Residue Replacements in a Nanobody Against the Chaperone NapD

Target, chaperone NapD: MGGTVVSITGLIIHTAPKNAASVQQAVEALEGTEVHKVTHDGRMIVTVDNEDDGKATQTFDAFRSIAGVLSTSLVYTHFEDDYGVGEHQS
Starting nanobody, the first template, numbered sequentially along the chain: QVKLEESGGGLVQAGGSLRLSCAASGSTSSIILVGWFRQAPGKEREFVADIALRTGSTYYADSVKGRFTIYRDNYKNTVYLQMNSLKPEDTAVYYCNAITRDYWPEYWGQGTQVTVSS

Modelled complex:
């Protein structure tokens, strides 16, 4: 079998500003997640690495269970090809 | 770089409507999230609504849910905030905010004044 296609999902997690620190802590505790930005108003930019056997759905469900999460919004999904070469000789 | 220009603010009676526009220029294809914020005198700037441009997902602050609608123009780099059933408490300077890919910088417009008279 060949290698695994790596995909990264970008999300916005909305929180109240007073809850942002605790929500960030809980998000960062989940495997395959990264918090890239927390705005002053409580929006968080989070990526989920889907490489780990497509467990991203479980991670999204876990986000919704974190106290203080008001919503999650999908902002993009892309397949990350760090090998950079999908060139067909066209 | 992204540049944001708000328009559509003004004076309106309570119960009235306004539509704000946020026109984006520059590297607009990198924009992933556009939001509206507002700041009343003596208060901190607060979140109003946002829209994820690639998916259309929206989120609203509780204080405006059911009265305000955020949406995009499919043919222009413009995001709108339709504001209905306006209340004096909605009086504020409204700011457009954009977040782009590549390390998630935020861009802000100059703001547009909304004044709701009783």
């Amino acid at each position: 079998m060949g290698g695994t296609v790596v995909s990264i999902t970008g999300l916005i997690i909305h929180t109240a500003p007073k809850n942002a620190a605790s929500v960030q802590q809980a998000v960062e505790a989940l495997e395959g997640t990264e918090v890239h930005k927390v705005t002053h108003d409580g929006r968080m930019i989070v990526t989920v690495d889907n490489e780990d056997d497509g467990k991203a759905t479980q991670t999204f469900d876990a986000f919704r269970s974190i106290a203080g999460v008001l919503s999650t919004s999908l902002v993009y999904t892309h397949f990350e090809d760090d090998y950079g070469v999908g060139e067909h000789q066209s | 770089q992204v540049k944001l220009e708000e328009s559509g603010g003004g004076l309106v009676q309570a119960g009235g409507s306004l539509r704000l526009s946020c026109a984006a220029s520059g590297s607009t294809s990198s924009i992933i999230l556009v939001g509206w914020f507002r700041q009343a005198p003596g208060k901190e700037r607060e979140f109003v609504a946002d829209i994820a441009l690639r998916t259309g997902s929206t989120y609203y602050a509780d204080s405006v849910k059911g009265r305000f609608t955020i949406y995009r123009d499919n043919y222009k780099n413009t995001v709108y905030l339709q504001m209905n059933s306006l209340k004096p408490e909605d009086t504020a300077v409204y700011y457009c905010n954009a977040i782009t890919r590549d390390y998630w910088p935020e861009y802000w417009g100059q703001g547009t004044q909304v004044t709701v008279s009783s």

Everything described here, structures and outcomes alike, is computed from predicted complexes judged at the binding interface; none of it is measured.

1. What happens to the template with W to S at position 104 and E to Q at position 106, both in CDR3? Result: this mutant is predicted to bind far worse, so the template stays. W104 packs on the target's H36, K37, I45 and Y76, and its backbone H-bonds to K37; S104 holds none of this. E106 forms salt bridges with the target's K37 and R43, while Q106 only packs on K37. The pose shifts, and new contacts from the binder's D50 and Y103 do not make up the difference. A likely reason is that a small side chain and a neutral one replace a broad aromatic and a charge, though the pair cannot be separated.

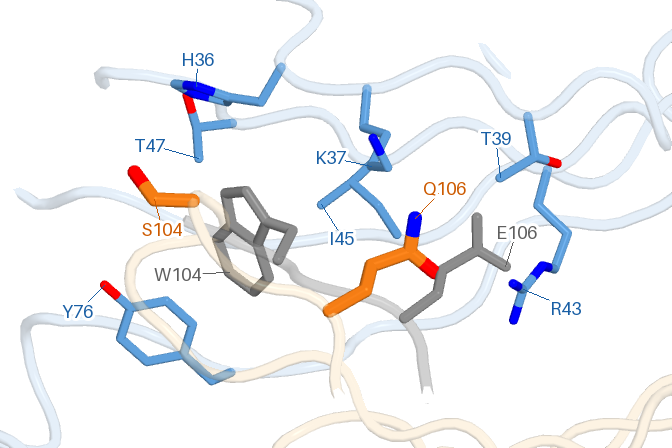
W to S at position 104 and E to Q at position 106, with the old side chains gray, the new ones orange and target residues including H36, K37, R43, I45 and Y76 blue. Dashes in these pictures mark polar contacts in a single prediction; the text goes by what most predictions agree on, which may be fewer bonds.

2. How does the template respond to Y to A at position 59 in CDR2, together with W to T at position 104 in CDR3? Result: far worse predicted binding, and the template is unchanged. Y59 packs on the target's H14, L70 and S71, but A59 reaches only H14. At position 104, T makes no more than slight contact with K37. The pose moves, bringing the binder's F47 onto H14 and Y103 onto H36 and I45. The probable problem is lost aromatic surface at the two positions, in shares this mutant cannot reveal.

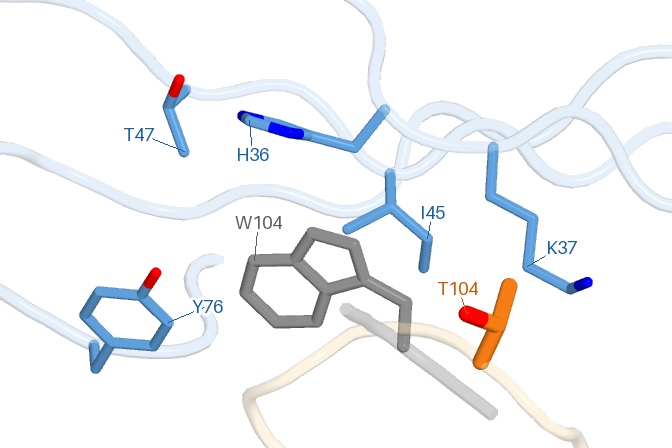
W to T at position 104, with the target's H36, K37, I45, T47 and Y76.

3. Can the template take L to I at position 33 in CDR1 along with E to I at position 106 in CDR3? Result: it is predicted to bind far worse, and the template is kept. In the template, L33 packs on the target's I12, and E106 pairs with K37 and R43. The mutant yields no pose reliable enough to read, so its new contacts are unknown. One plausible cause is that I106 has no negative charge to offer those two basic residues, but the replacement at 33 was made at the same time.

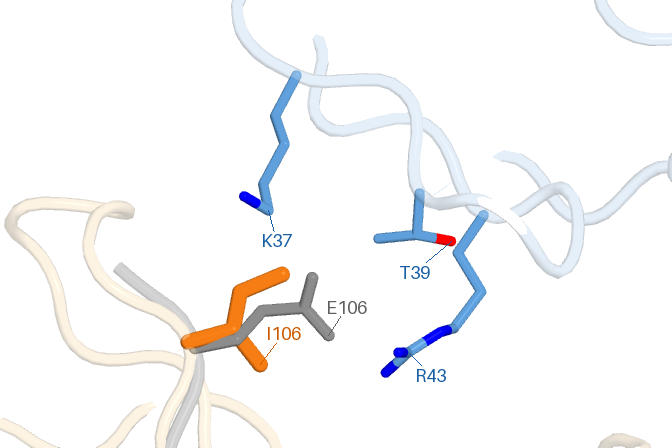
E to I at position 106, laid onto the earlier design's pose, with the target's K37, T39 and R43.

4. What do N to Q at position 97 and R to P at position 101, both in CDR3, do to the template? Result: the mutant is predicted to bind worse, though not drastically so, and the template remains. Q97 keeps the H-bond that N97 makes to the target's R43. Position 101 has no lasting target contact before or after. Elsewhere, E106 loses its salt bridge with R43 while D50 gains one. Perhaps the longer Q side chain disturbs the charged groups around R43; the contacts do not settle it, and P101 may matter too.

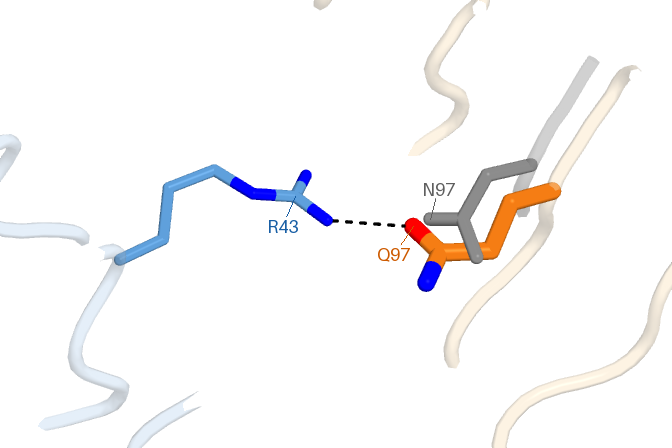
N to Q at position 97, with the target's R43.

5. What if CDR2 changes in two places, T to Y at position 55 and Y to R at position 59? Result: predicted binding is far worse, and the template holds its place. Y55 still packs on the target's L74 and V75 and adds Y76, but the H-bond from the T55 side chain to the backbone of L74 is gone. R59 H-bonds to H14 and forms a salt bridge with D41, yet it also sits near R43. The binder's F47 loses R43, and D50 loses H14. Like charge between R59 and R43 may offset the new salt bridge, although T55 changed as well.

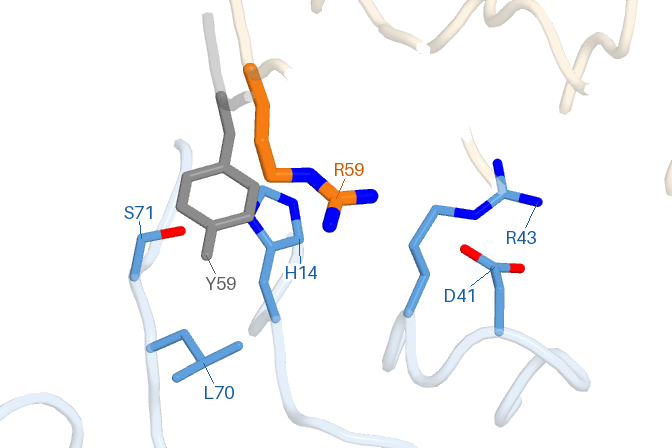
Y to R at position 59, with the target's H14, D41, R43, L70 and S71.

6. How does the template fare with L to F at position 33 in CDR1 and Y to H at position 59 in CDR2? Result: far worse, by prediction, so nothing is carried forward. F33 packs on the target's I12 just as L33 does. H59 keeps S71 but gives up H14 and L70. The pose shifts; the binder's F47 leaves R43, and W104 leaves K37 and Y76. H is smaller than Y, which may explain the reduced cover at position 59, but the bulkier F33 could also have a part in the shift.

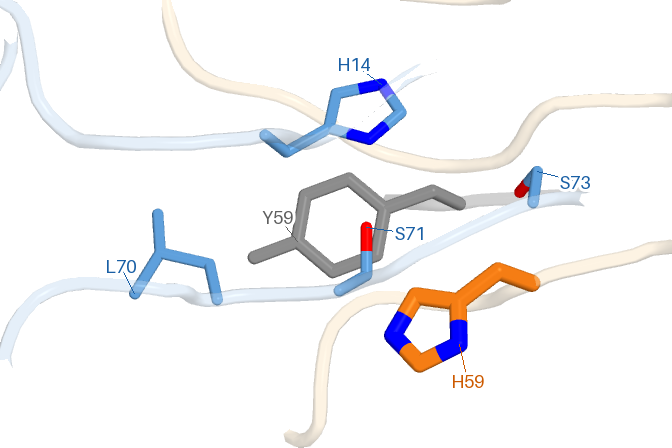
Y to H at position 59, with the target's H14, L70, S71 and S73.

7. What follows from Y to G at position 59 in CDR2 and R to I at position 101 in CDR3? Result: the mutant is predicted to bind far worse, and the template does not change. G59 makes no lasting contact where Y59 packs on the target's H14, L70 and S71. I101 does gain packing on Y76, but W104 loses its own packing there. F47 trades R43 for H14, and D50 no longer packs on H14. Since G has no side chain to cover the target, the gap at position 59 is a reasonable suspect, not a proven one.

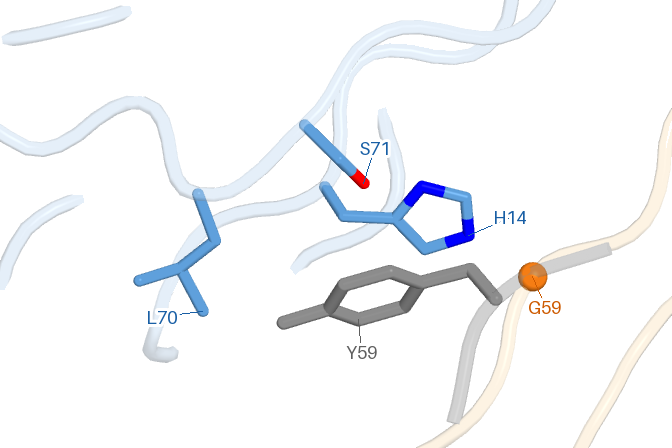
Y to G at position 59, with the target's H14, L70 and S71.

8. What do D to P at position 102 and W to Y at position 104, both in CDR3, bring to the template? Result: this mutant is predicted to bind better, and it becomes the new template with P102 and Y104. Y104 still packs on the target's H36, K37 and I45, and its backbone still H-bonds to K37. In place of W104's packing on Y76, it makes an H-bond to that residue. Position 102 has no lasting target contact either way. The polar hydroxyl of Y, absent from W, may favor this spot, though any share owed to P102 is unknown.

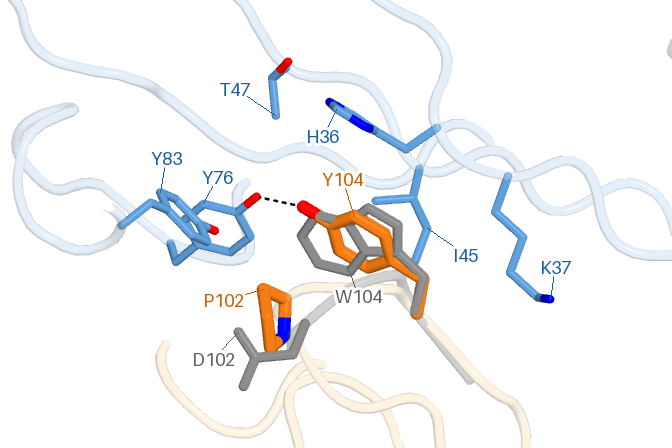
D to P at position 102 and W to Y at position 104, with target residues including H36, K37, I45 and Y76.

9. Does the new template accept D to F at position 50 in CDR2 and E to R at position 106 in CDR3? Result: no; predicted binding is far worse, and the template stays. D50 H-bonds to the target's H14 and packs on it. E106 packs on K37 and T39 and forms salt bridges with K37 and R43. The mutant has no dependable pose to compare. R106 would probably meet K37 and R43 with like charge, but the loss of D50 is mixed in.

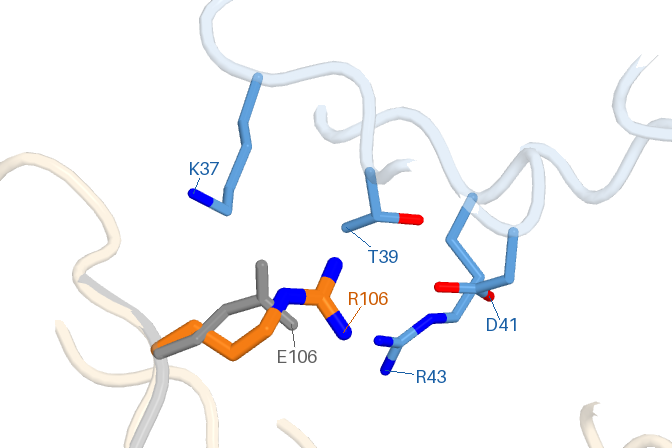
E to R at position 106, laid onto the earlier design's pose, with the target's K37, T39, D41 and R43.

10. How much changes with D to E at position 50 in CDR2 and N to S at position 97 in CDR3? Result: a great deal, since the mutant is predicted to bind far worse; the template is retained. E50 keeps both the H-bond to the target's H14 and the packing on it. S97 loses the H-bond that N97 makes to R43 and has only slight contact there, and Y104 no longer packs on K37. S is shorter than N, which may leave R43 out of reach, but the extra length of E50 is not cleared of blame.

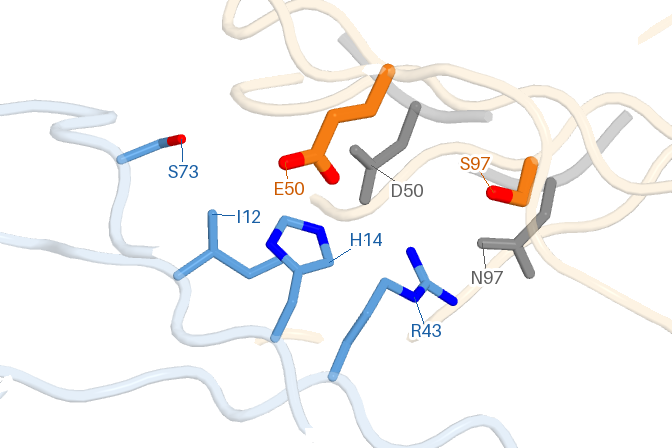
D to E at position 50 and N to S at position 97, with the target's I12, H14, R43 and S73.

11. What is the effect of L to Y at position 33 in CDR1 and Y to D at position 104 in CDR3? Result: far worse predicted binding leaves the template as it was. Y33 keeps the target's I12 and adds packing and an H-bond to R43. D104 retains only its backbone H-bond to K37, losing H36, I45 and Y76. Elsewhere, F47 leaves R43, D50 stops packing on H14, and E106 loses its salt bridge with K37, while R54 gains packing on Y76. The missing aromatic ring at 104 is a likely cost, but Y33 changes the surroundings too.

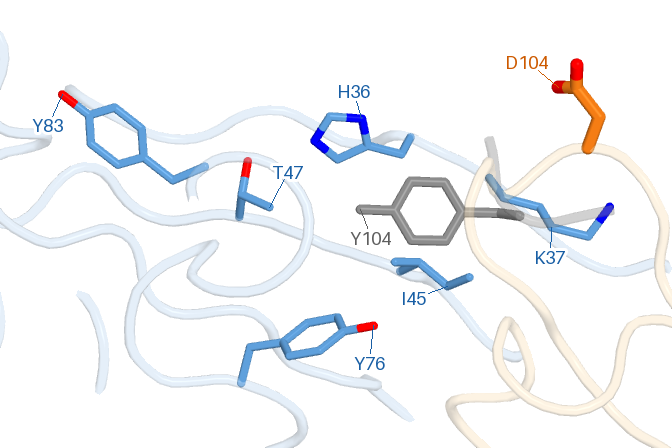
Y to D at position 104, with target residues including H36, K37, I45 and Y76.

12. What comes of L to I at position 33 in CDR1 and R to L at position 101 in CDR3? Result: the mutant is predicted to bind better, so I33 and L101 join P102 and Y104 in the template. I33 keeps the target's I12 and also packs on V75. L101 packs on Y76, as R101 does. Uncharged, greasy side chains plausibly suit these neighbors, but the two replacements are not tested apart.

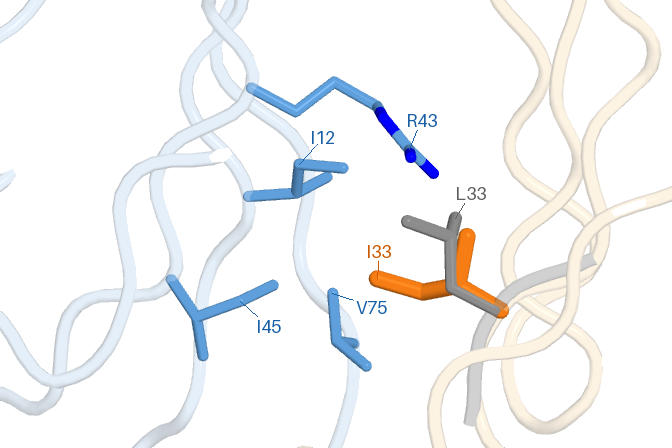
L to I at position 33, with the target's I12, R43, I45 and V75.

13. What if D becomes N at position 50 in CDR2 while Y goes back to W at position 104 in CDR3? Result: the mutant is predicted to bind far worse, and the template keeps D50 and Y104. N50 has only slight contact with the target's I12, H14 and R43, without D50's H-bond to H14. W104 packs on H36, K37, I45, V75 and Y76 and keeps its backbone H-bond to K37, but not Y104's H-bond to Y76. I99 gains I45, whereas A52 loses V75 and L101 loses Y76. The lost negative charge at position 50 may weigh on the result, with W104 an unresolved partner.

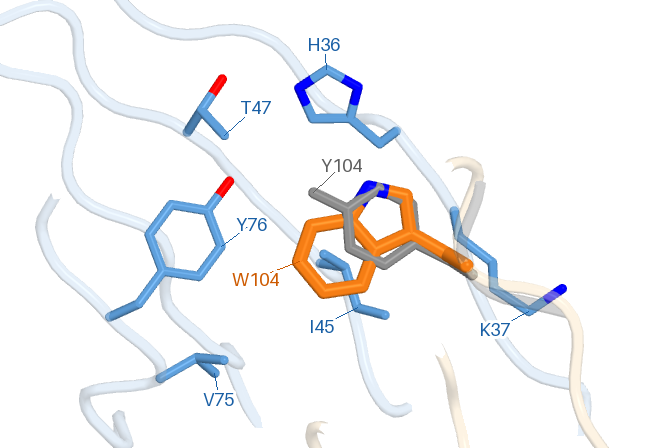
Y to W at position 104, with the target's H36, K37, I45, T47, V75 and Y76.

14. Do R to M at position 54 and S to A at position 57, both in CDR2, alter the template's prospects? Result: hardly, as predicted binding is about the same, and neither replacement is carried forward. M54 packs on the target's Y76, where R54 has only slight contact with V75 and Y76. Position 57 grazes S73 and L74 before and after. These side chains probably sit at a tolerant edge, where a change of polarity costs little.

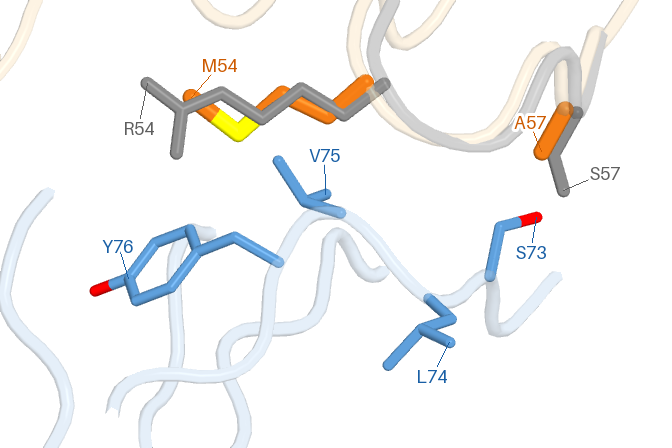
R to M at position 54 and S to A at position 57, with the target's S73, L74, V75 and Y76.

15. What do L to I at position 53 and R to M at position 54, again in CDR2, achieve? Result: the mutant is predicted to bind about equally well, and the template stands. Position 53 has no lasting target contact with either residue, and position 54 touches the target's V75 and Y76 only lightly in each case. L and I are also similar in size and greasiness, which fits the flat outcome.

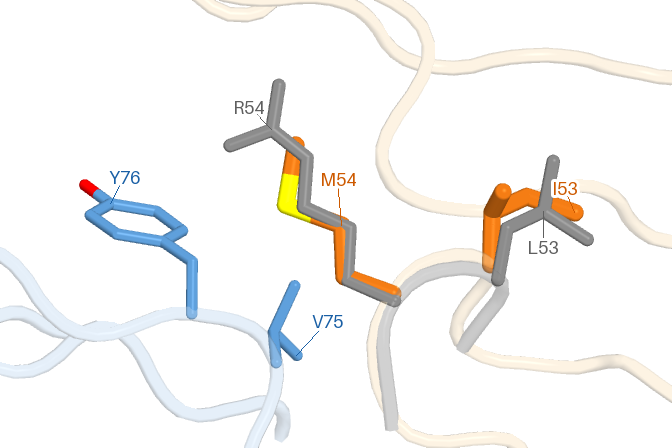
L to I at position 53 and R to M at position 54, with the target's V75 and Y76.

16. How does the template handle I to V at position 33 in CDR1 and I to W at position 99 in CDR3? Result: it is predicted to bind worse, and I33 and I99 remain. V33 keeps the target's V75 but loses I12. W99 packs on T39, R43, M44 and I45, far more than I99's light touch on T39 and R43. Yet Y104 loses its backbone H-bond to K37, and E106 loses its packing and salt bridge there, while S57 gains an H-bond to S73. The large W99 may push neighboring CDR3 contacts aside, though V33 is not excluded.

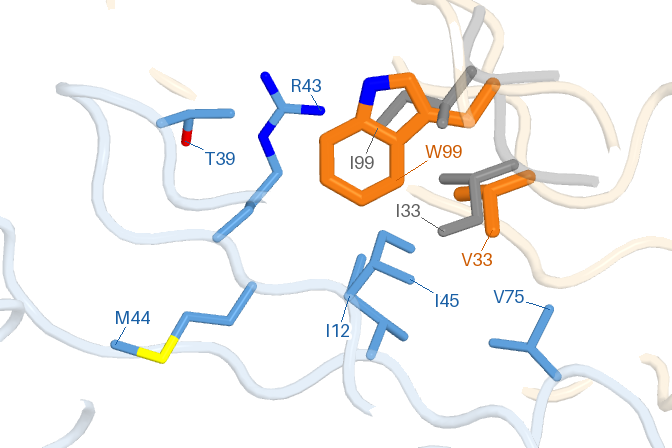
I to V at position 33 and I to W at position 99, with target residues including I12, T39, R43, I45 and V75.

17. Is there room for S to R at position 57 in CDR2 and I to K at position 99 in CDR3? Result: apparently not, since the mutant is predicted to bind far worse; the template is untouched. S57 and I99 each make only light contact in the template, near the target's S73 and L74 and near T39 and R43. No trustworthy pose shows where R57 and K99 go. A positive K99 near R43 would be expected to repel it, but R57 could be equally at fault.

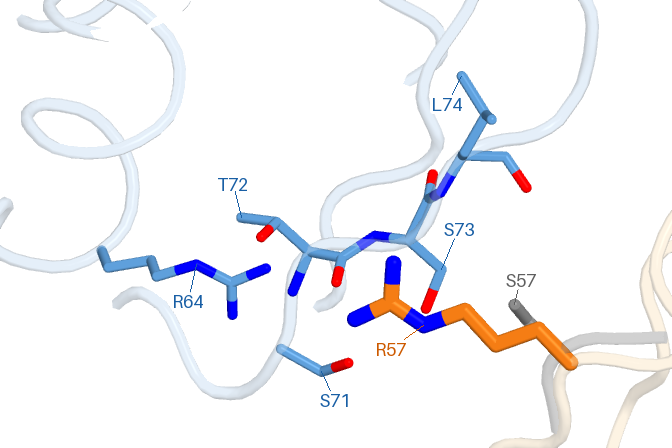
S to R at position 57, laid onto the earlier design's pose, with target residues including R64, S71, S73 and L74.

18. What changes with N to R at position 97 and L to Y at position 101, both in CDR3? Result: predicted binding becomes far worse, and N97 and L101 stay in the template. R97 gives up the H-bond to the target's R43, packing instead on T39 and forming a salt bridge with D41. Y101 keeps Y76 and adds an H-bond to H78. I33 and I99 gain I45, but F37 loses R43, F47 loses H14, and D50 loses its H-bond to H14. Like charge between R97 and R43 is a possible cause, with Y101's contribution unclear.

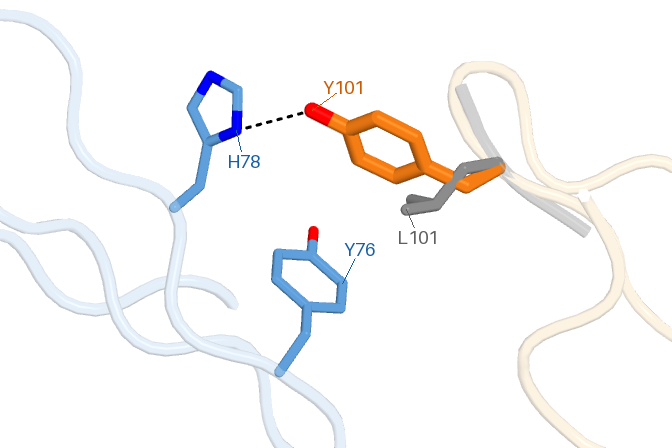
L to Y at position 101, with the target's Y76 and H78.

19. What do I to V at position 33 in CDR1 and S to N at position 57 in CDR2 do? Result: this mutant is predicted to bind about the same, so the template is kept. V33 packs on the target's I12 and V75, as I33 does. N57 packs on S73, and its side chain H-bonds to the backbone of L74. V and I are both greasy and close in size, which may be why position 33 tolerates the exchange. The added contacts at position 57 bring no clear predicted gain.

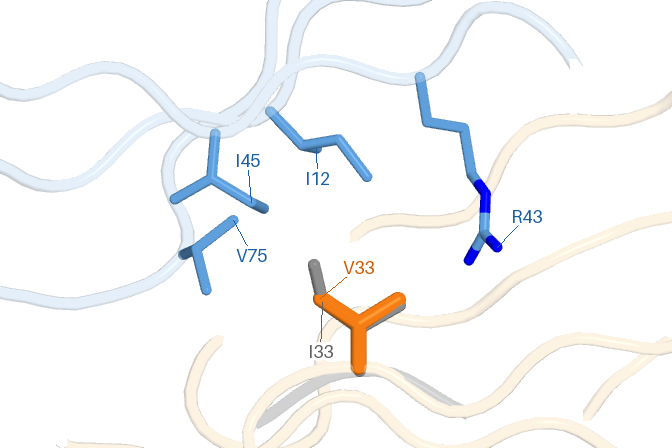
I to V at position 33, with the target's I12, R43, I45 and V75.

The best design overall is the template formed in mutant 12. It carries L to I at position 33, R to L at 101, D to P at 102 and W to Y at 104, and it is predicted to bind far better than the starting nanobody.

Final nanobody: QVKLEESGGGLVQAGGSLRLSCAASGSTSSIIIVGWFRQAPGKEREFVADIALRTGSTYYADSVKGRFTIYRDNYKNTVYLQMNSLKPEDTAVYYCNAITLPYYPEYWGQGTQVTVSS

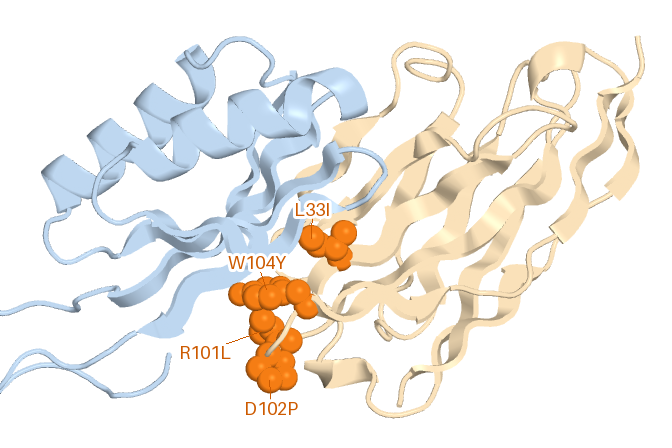
The whole final complex, with the target pale blue, the binder pale orange and the side chains that differ from the start shown as orange spheres.

What does this target want from a binder? The predictions favor an aromatic side chain at binder position 104, facing the target's H36, K37, I45 and Y76. Y is in the best design; S, T and D all appear in far weaker mutants. W serves in the start, but returning to it alongside N50 goes badly, so the preference for Y over W is not isolated.

They also favor negative charge at position 106, near the target's K37 and R43: Q, I and R there all accompany large losses. D at position 50, beside H14, and N at position 97, beside R43, are likewise best kept. Even E50, which preserves its contacts, appears in a far weaker mutant. At position 59, Y is favored for covering H14 and S71, since A, G, H and R all come with large losses. Every one of these replacements had a partner, so the pattern is stronger than any single case.

Position 33 favors a greasy, branched side chain against I12 and V75: I is in the best design, and V looks equivalent in one pairing. F and Y appear only in far weaker mutants, alongside other risky changes. L at position 101 is part of the best design, packing on Y76, while P, I and Y there come with losses. Positions 53, 54 and 57 seem tolerant of modest changes, but not clearly of R at 57.

What to avoid, on these predictions, is positive charge facing K37 and R43, small side chains in place of the aromatics at 59 and 104, and trust in new contacts for their own sake. W99 and R59 both gain contacts in mutants predicted to bind worse overall.